Target, the mannose-specific EIIBCA component of a Bacillota phosphotransferase system (possibly just one domain): MNISSIMSKNIIFLGLSASSREEAVRTMADGMVQYGYVSDKEKYLAAVRERENEGTTGIGFGVAIPHGKSDGVKSPCLAYARLAAPVDWNSFDGKPVTSVFLIGVPEKNAGNDHLKILIAISKRLMHEDFRQKLAQAATPEEILEVIKSIDE

Starting antibody Fv: VH: EVQLVESGGGLVQPGGSLRLSCAASGFTISRYYMHWVRQAPGKGLEWVARISPQNGVTRYADSVKGRFTISADTSKNTAYLQMNSLRAEDTAVYYCARNLGGGGLGFSYFDYWGQGTLVTVSS VL: DIQMTQSPSSLSASVGDRVTITCRASQDISDDVFENLAWYQQKPGKAPKLLIYWADELESGVPSRFSGSGSGTDFTLTISSLQPEDFATYYCQQGDYKSATFGQGTKVEIK

A model of the two together, with the target as the first chain:
């Protein structure tokens, strides 16, 4: 549906410096707070950690999809980071992560259309052609165009 | 080739115990959520238990909590179901199943199943 | 806990028929970001086989006559032109990374 309602160039980070999963997620969440998607960062990060404790969100192919549902999230949101260097995520394929999709969902009042967009993005991440398009994108605007194309 | 082979089923009296094994080949179980699903004769499918072998976190259906224990030995590439205090309603074919995508996307569906092992609880 | 109710519990059909099976969740299963709705086929004496995941995504090797649709609480499996090998029991299944719940099954029999 409308990808611009959950993602903007302001929460797309190309070349993010982080030495750990926790640092990468926290840095991305700072952007979500700055641009009004998250109202309580520590509550949101606790939800992300709780989900990760059930099992890794490193789905393989250098990709992770950390996520959390929390009262600390004001509106559904999707941040993207291409990491400056690979980071260990205990991924299913044993490879380090270079691409991170951080997903925030409100505990209540999330619209079905926003959830459908997040599900559709997650489905596409399993396909190599989509991942290659993301890897070739040079600007936040190009990242947005790739993600918006999943509806076409 | 991905394969799951269950073993350890048999006839047991009520109140007894049995341990099921699920030997995996063609993949490494430490990278997948592993599940047990059962089917009573002539009945539908019932999810029983799940383990994440990476960190040992387990979940159980209410019908088996406190009686069944799922575990994994990653060095043997094998999952287990220890069943204690067995009841007649535990009579079923027990399937071992692998989580498609390993569980990282926050949902469960099962792309590979074993052929099952029969557990009969009868007095 | 979410309950999955399938309808009908059984049906009789002829080769070539269009068959529709429904699955209803007791709650809206789109409340979470990552809801799972899958369909399985099971033949007597065999393990279940995954047909569809994510409500509408066809598993590799499954014939294109199978399709899934729906959202929220109401989901359908459709077989566009029933074949002799499609006589089986079908299950829907919902679950997140913590647990799973199956429907009670729909037996599809030859008329």
């Amino acid at each position: 549906m409308n990808i611009s309602s959950i993602m903007s160039k302001n929460i797309i980070f190309l070349g993010l410096s982080a030495s750990s999963r926790e640092e990468a997620v926290r840095t991305m969440a700072d952007g979500m707070v700055q641009y009004g998607y998250v109202s309580d960062k520590e509550k949101y990060l606790a939800a992300v950690r709780e989900r990760e404790n059930e099992g890794t969100t490193g789905i393989g192919f250098g990709v992770a999809i950390p996520h959390g549902k929390s009262d600390g999230v004001k509106s559904p949101c999707l941040a993207y980071a291409r990491l400056a260097a690979p980071v260990d995520w205990n991924s299913f394929d044993g490879k380090p992560v270079t691409s991170v999709f951080l997903i925030g969902v409100p505990e209540k009042n999330a619209g079905n259309d926003h959830l459908k967009i997040l599900i559709a993005i997650s489905k596409r991440l399993m396909h190599e052609d989509f991942r290659q398009k993301l890897a070739q994108a040079a600007t936040p605007e190009e990242i947005l165009e790739v993600i918006k194309s999943i509806d076409e | 080739e991905v394969q799951l082979v269950e073993s350890g089923g048999g006839l047991v009296q009520p109140g007894g115990s049995l341990r099921l094994s699920c030997a995996a080949s063609g993949f490494t179980i430490s990278r997948y959520y592993m599940h047990w699903v059962r089917q009573a004769p002539g009945k539908g499918l019932e999810w029983v238990a799940r383990i994440s072998p990476q960190n040992g976190v387990t979940r159980y259906a209410d019908s088996v909590k406190g009686r069944f224990t799922i575990s994994a030995d990653t060095s043997k590439n094998t999952a287990y179901l220890q069943m204690n205090s067995l009841r007649a309603e535990d009579t079923a074919v027990y399937y071992c199943a692998r989580n498609l995508g390993g569980g990282g996307l926050g949902f469960s569906y099962f792309d590979y199943w074993g052929q099952g092992t029969l557990v009969t609880v009868s007095s | 806990d979410i309950q999955m109710t399938q309808s009908p519990s059984s049906l009789s059909a002829s080769v070539g028929d269009r068959v529709t099976i429904t699955c209803r969740a007791s709650q809206d299963i789109s409340d979470d970001v990552f809801e799972n709705l899958a369909w399985y086929q099971q033949k007597p004496g065999k393990a279940p086989k995954l047909l569809i995941y994510w409500a509408d995504e066809l598993e590799s090797g499954v014939p294109s006559r199978f399709s899934g649709s729906g959202s929220g609480t109401d989901f359908t499996l459709t077989i566009s032109s029933l074949q002799p090998e499609d006589f089986a029991t079908y299950y829907c299944q919902q679950g997140d990374y913590k647990s799973a719940t199956f429907g009670q099954g729909t037996k599809v029999e030859i008329k």

The target's site has helical parts, at Arg51 to Glu54 and His114 to Met126, and loops that include Gly55, Ile59, Phe92 and Asn112. Antibody residues are marked VH or VL and numbered sequentially along each chain. All structures and outcomes here come from prediction, and no affinity has been measured. Each round is compared with the working design, the best so far.

## Round 1: VH 31

What does reversing a charge with VH Arg31Asp do? Predicted binding is reduced. The arginine lies against the target's Phe92, Asp93 and Gly94, whereas the variant cannot be placed reliably. Aspartate may be too short for that packing, and could repel Asp93.

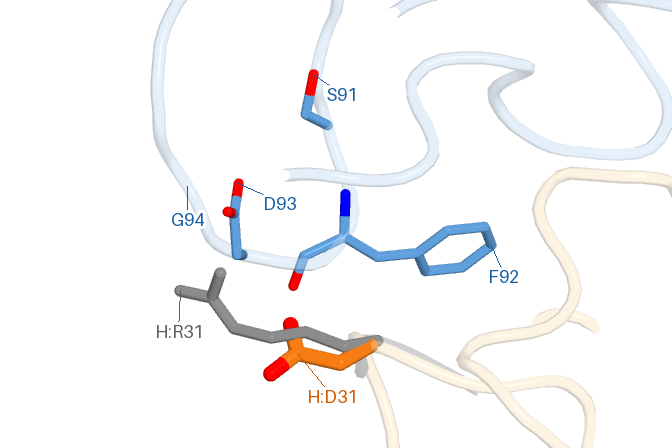
VH Arg31Asp near the target's Phe92 and Asp93, with the old side chain gray, the new one orange and target residues blue. In every panel, a dashed line is a polar contact in that particular model; the text follows the consensus of the predictions, so the two can differ.

## Round 2: VH 55

Is there room for VH Asn55Tyr? Predicted binding is much weaker. The asparagine hydrogen-bonds to the backbone of the target's Asn53. The tyrosine variant's placement is uncertain, but a bulky ring probably cannot reproduce that bond.

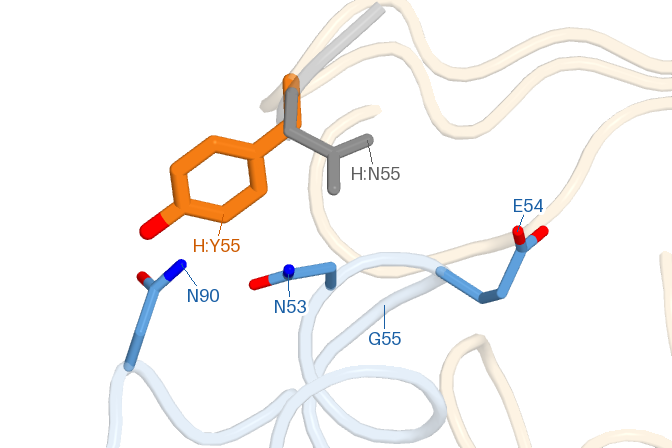
VH Asn55Tyr, laid onto the earlier pose, near the target's Asn53 and Glu54.

## Round 3: VH 52, 55 and 102

How does VH Ser52Tyr + Asn55Gln + Gly102Ser fare? It is computed to be unfavorable. VH Tyr52 settles against the target's Glu54 and Gly55, VH Ser102 against Phe92, and VH Phe107 against Ile119. However, VH Gln55 loses the bond to Asn53, which may outweigh the added packing.

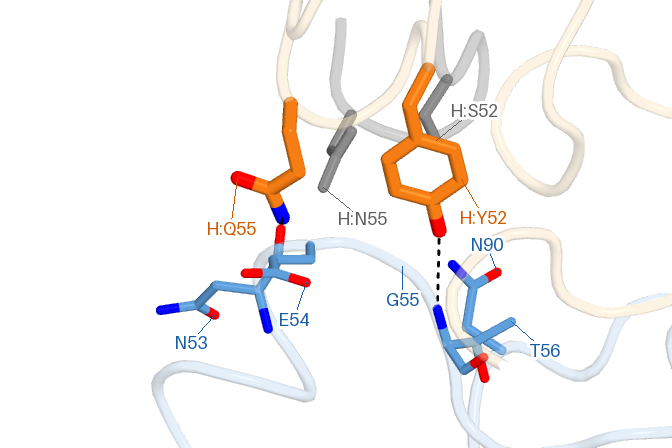
VH Asn55Gln and Ser52Tyr beside the target's Asn53, Glu54 and Gly55.

## Round 4: VH 103

What comes of adding bulk with VH Gly103Ile? Predicted binding is essentially unchanged, and the starting design stays. Either residue bonds to the target's Arg51 through its backbone, which needs no particular side chain. A new bond from VH Gln54 to the target's Asn90 backbone brings no evident gain.

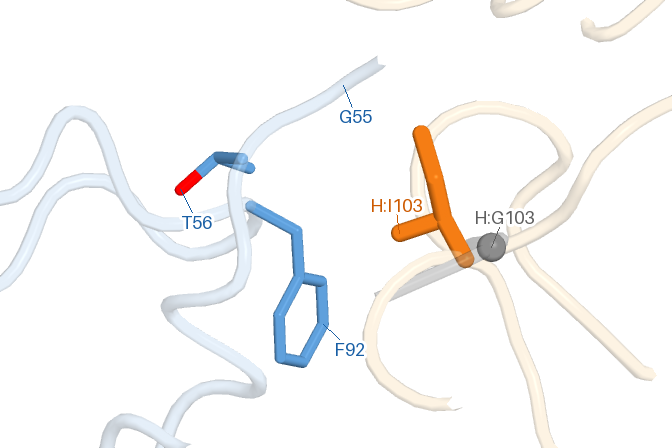
VH Gly103Ile near the target's Gly55, Thr56 and Phe92.

## Round 5: VL 31, 56 and 97

What about VL Asp31Glu + Asp56Glu + Tyr97Arg? The set is expected to hurt. Beforehand, VL Asp31 grazes the target's Leu115, VL Asp56 pairs with Lys123, and VL Tyr97 rests on Arg51 and Glu54. No dependable structure emerges afterward, so repulsion between VL Arg97 and the target's Arg51 is only one possible cause.

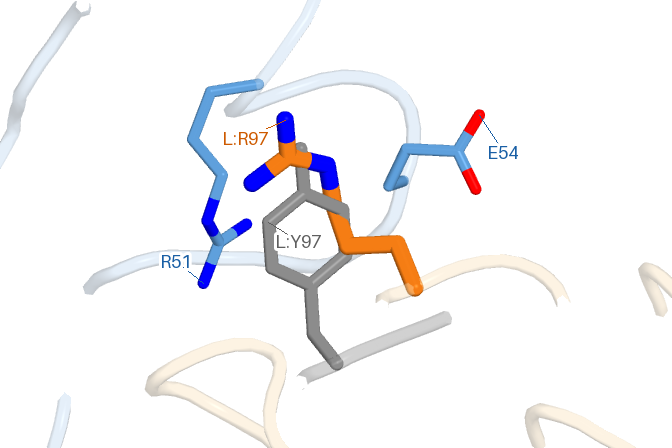
VL Tyr97Arg beside the target's Arg51 and Glu54.

## Round 6: VH 55

Does a similar shape suffice in VH Asn55Asp? Predicted binding is weaker, and the pose is uncertain. Aspartate lacks asparagine's amide hydrogen-bond donor, which the target's Asn53 backbone may need. Together with the tyrosine and glutamine results, this suggests that both chemistry and length matter.

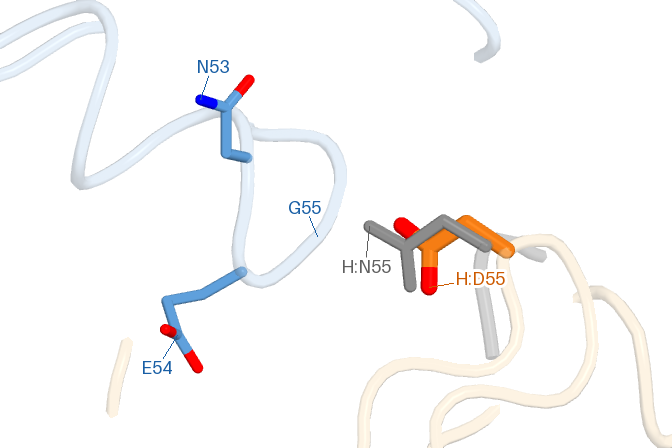
VH Asn55Asp, laid onto the earlier pose, near the target's Asn53 and Glu54.

## Round 7: VH 52 and 103, VL 29 and 30

What happens with VH Ser52Asn + Gly103Ile and VL Ile29Tyr + Ser30Asp? Predicted binding is greatly improved, and all four enter the working design.

VH Asn52 bonds to the backbone of the target's Glu54, which serine only brushed. VH Ile103 now lies against Gly55 instead of bonding to Arg51. VL Asp30 trades serine's bond to Asn112 for a salt bridge with Lys69, while position 29 makes no lasting contact before or after. Nearby packing shifts too, with VH Phe107 reaching the target's Leu118. The gain belongs to the combination, since VH Gly103Ile alone was neutral.

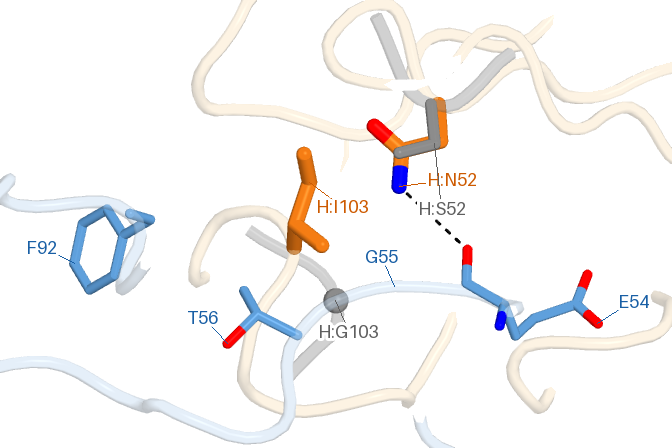
VH Gly103Ile and Ser52Asn near the target's Glu54, Gly55 and Phe92.

## Round 8: VL 35, 57 and 97

Where does VL Glu35Trp + Glu57Thr + Tyr97Asp lead? It is computed to be strongly unfavorable. VL Trp35 keeps contact with the target's Ile119 but not Leu115, VL Thr57 gives up a salt bridge to Lys123, and VL Asp97 no longer holds Arg51 or Glu54. Any of these losses could contribute.

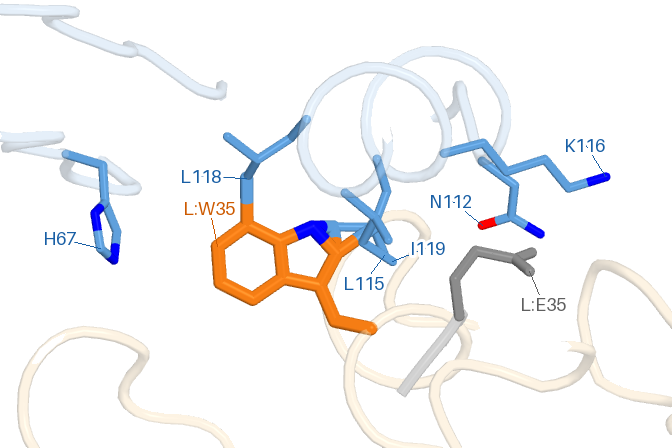
VL Glu35Trp beside the target's Leu115 and Ile119.

## Round 9: VH 52

Can VH Asn52Thr fill the same role? Predicted binding is about the same, so asparagine stays. Threonine also bonds to the target's Glu54 backbone, suggesting that either small polar side chain serves. VH Arg31 loses its bond to the target's Phe92 backbone without obvious cost.

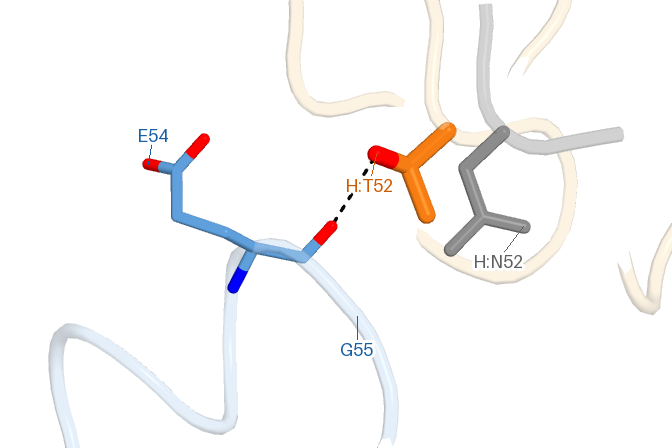
VH Asn52Thr beside the target's Glu54 and Gly55.

## Round 10: VH 50 and 57, VL 29 and 34

What is the effect of VH Arg50Ala + Val57Pro and VL Tyr29Arg + Phe34Ile? Predicted binding is reduced. VL Ile34 adds the target's Leu115 and Lys116 to its contact with Asn112, while VH 57 and VL 29 remain peripheral. VH Ala50 cannot keep the salt bridge to the target's Glu54, a plausible but unisolated cause.

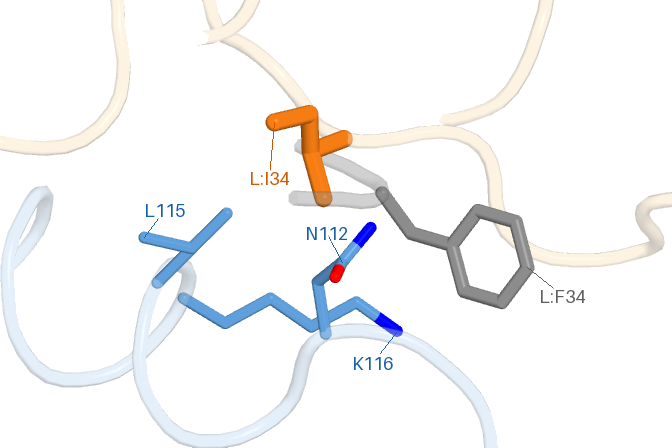
VL Phe34Ile beside the target's Asn112, Leu115 and Lys116.

## Round 11: VH 50, 55 and 104, VL 32

How about VH Arg50Ser + Asn55Gly + Gly104Arg and VL Asp32Asn? These substitutions are expected to hurt badly. The target's Glu54 loses its salt bridges to both VH 50 and the unedited VH Arg59, and Asn53 loses its bond to VH 55. VH Arg104 merely grazes the target's Met126, as VL Asn32 does Asn112, probably too little to compensate.

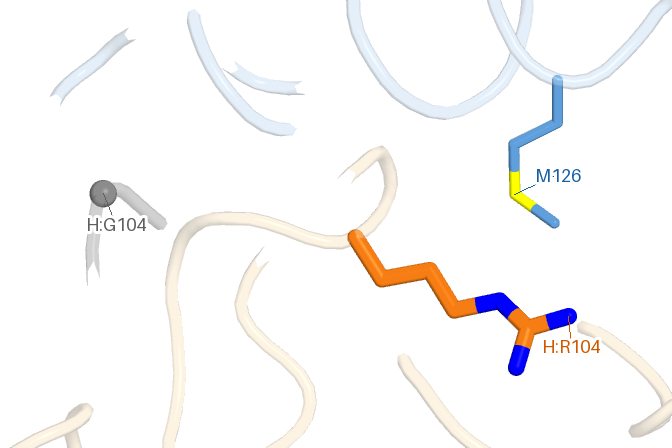
VH Gly104Arg near the target's Met126, with the old binder laid onto the new pose.

## Round 12: VH 31, 50 and 104, VL 31

What follows from VH Arg31Gly + Arg50Leu + Gly104Leu and VL Asp31Val? Predicted binding is far weaker, with no trustworthy pose. The changes remove side chains that engaged the target's Phe92, Glu54 and Lys69, and add bulk where glycine skirted Thr56 to Ile59. Their separate effects are unknown.

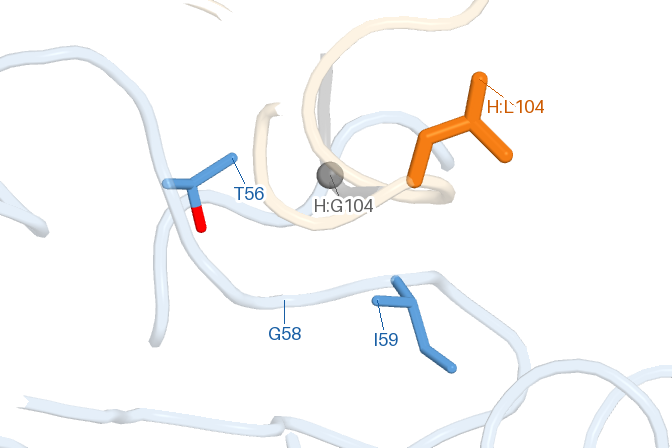
VH Gly104Leu, laid onto the earlier pose, near the target's Thr56, Gly58 and Ile59.

## Round 13: VH 31, 33 and 107

Do the aromatics of VH Arg31Tyr + Tyr33Phe + Phe107Tyr suit the site? The combination is computed to be unfavorable. VH Tyr107 adds the target's Leu115 to Leu118 and Ile119, and VH 33 still touches only lightly. VH Tyr31 keeps Phe92 packing but loses the backbone bond and Asp93 contact, and VL Phe34 leaves Asn112. Alternatively, VH Tyr107's hydroxyl may sit poorly among nonpolar residues.

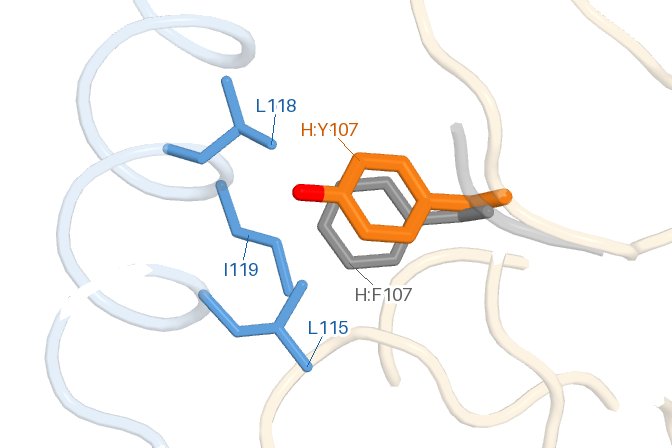
VH Phe107Tyr against the target's Leu115, Leu118 and Ile119.

## Round 14: VH 104 to 106

What does reworking CDR-H3 with VH Gly104Ser + Leu105Phe + Gly106Thr achieve? Predicted binding is stronger, and all three join the working design. VH Ser104 takes over packing on the target's Ile59 from position 105, whose phenylalanine only brushes Arg51. VH Thr106 bonds to the target's Arg51 and His67 and rests against Leu118. Its hydroxyl and methyl plausibly suit this mixed surface, though the three substitutions share the credit.

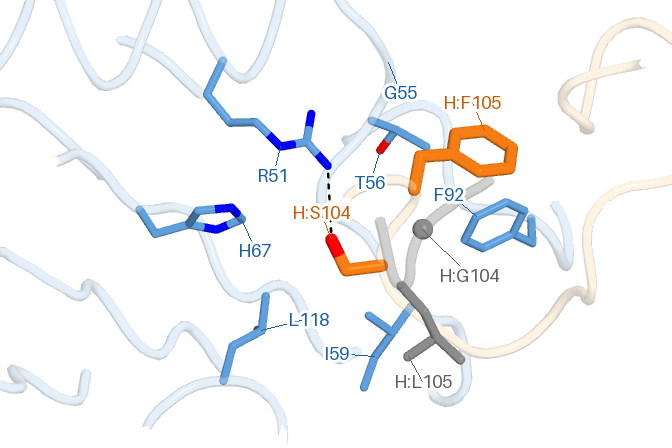
VH Gly104Ser and Leu105Phe near the target's Arg51, Ile59 and Phe92.

## Round 15: VH 105

What if VH Phe105Ala removes the ring? Predicted binding is improved, and alanine is kept. It nestles against the target's Phe92, as VH Tyr33 now does in place of bonding to the Glu54 backbone. VH Ile103 gains packing and a backbone-to-backbone bond with the target's Ile59. Removing a scarcely engaged ring apparently lets the loop seat more closely.

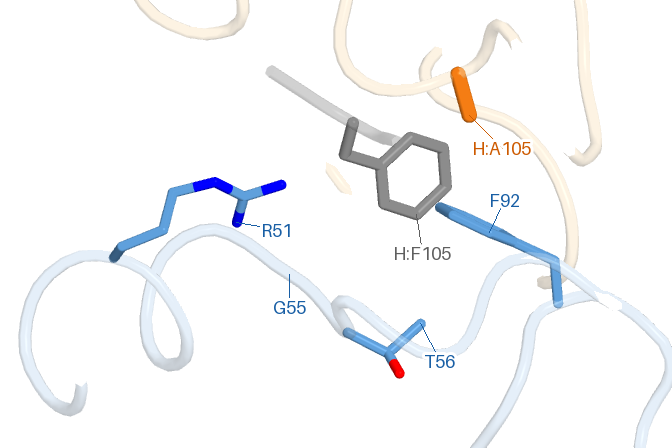
VH Phe105Ala near the target's Arg51, Gly55 and Phe92.

## What the target wants

The best design combines rounds 7, 14 and 15, and has a confidently modelled interface with much stronger predicted binding than the start: VH: EVQLVESGGGLVQPGGSLRLSCAASGFTISRYYMHWVRQAPGKGLEWVARINPQNGVTRYADSVKGRFTISADTSKNTAYLQMNSLRAEDTAVYYCARNLGGISATFSYFDYWGQGTLVTVSS VL: DIQMTQSPSSLSASVGDRVTITCRASQDYDDDVFENLAWYQQKPGKAPKLLIYWADELESGVPSRFSGSGSGTDFTLTISSLQPEDFATYYCQQGDYKSATFGQGTKVEIK

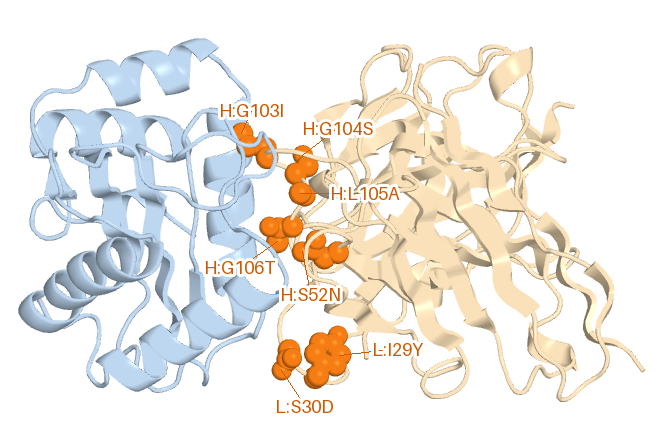
The final complex, with the target pale blue, the binder pale orange and side chains that differ from the start as orange spheres.

Around the target's Asn53 and Glu54, the predictions favor precise polar partners: asparagine at VH 55, asparagine or threonine at VH 52, and arginines at VH 50 and 59. VH Arg31 suits the Phe92 loop, and VL Tyr97 covers Arg51 and Glu54.

In CDR-H3, they favor alanine over phenylalanine at VH 105, within a loop where Ile103 meets the target's Ile59, Phe61, Leu125 and Met126, Thr106 bonds to Arg51, and Phe107 covers Leu115, Leu118 and Ile119. Along that same helix, the favored design uses VL Phe34 and Trp54 for packing, VL Asp32 to pair with the target's Lys116, and VL Glu35 and Asp56 to pair with Lys123.

The predictions argue against aspartate at VH 31 and against replacing VH Asn55. Less certainly, because these changes came in groups, they disfavor removing VH Arg50, putting a charge at VL 97, or placing a large side chain at VH 104.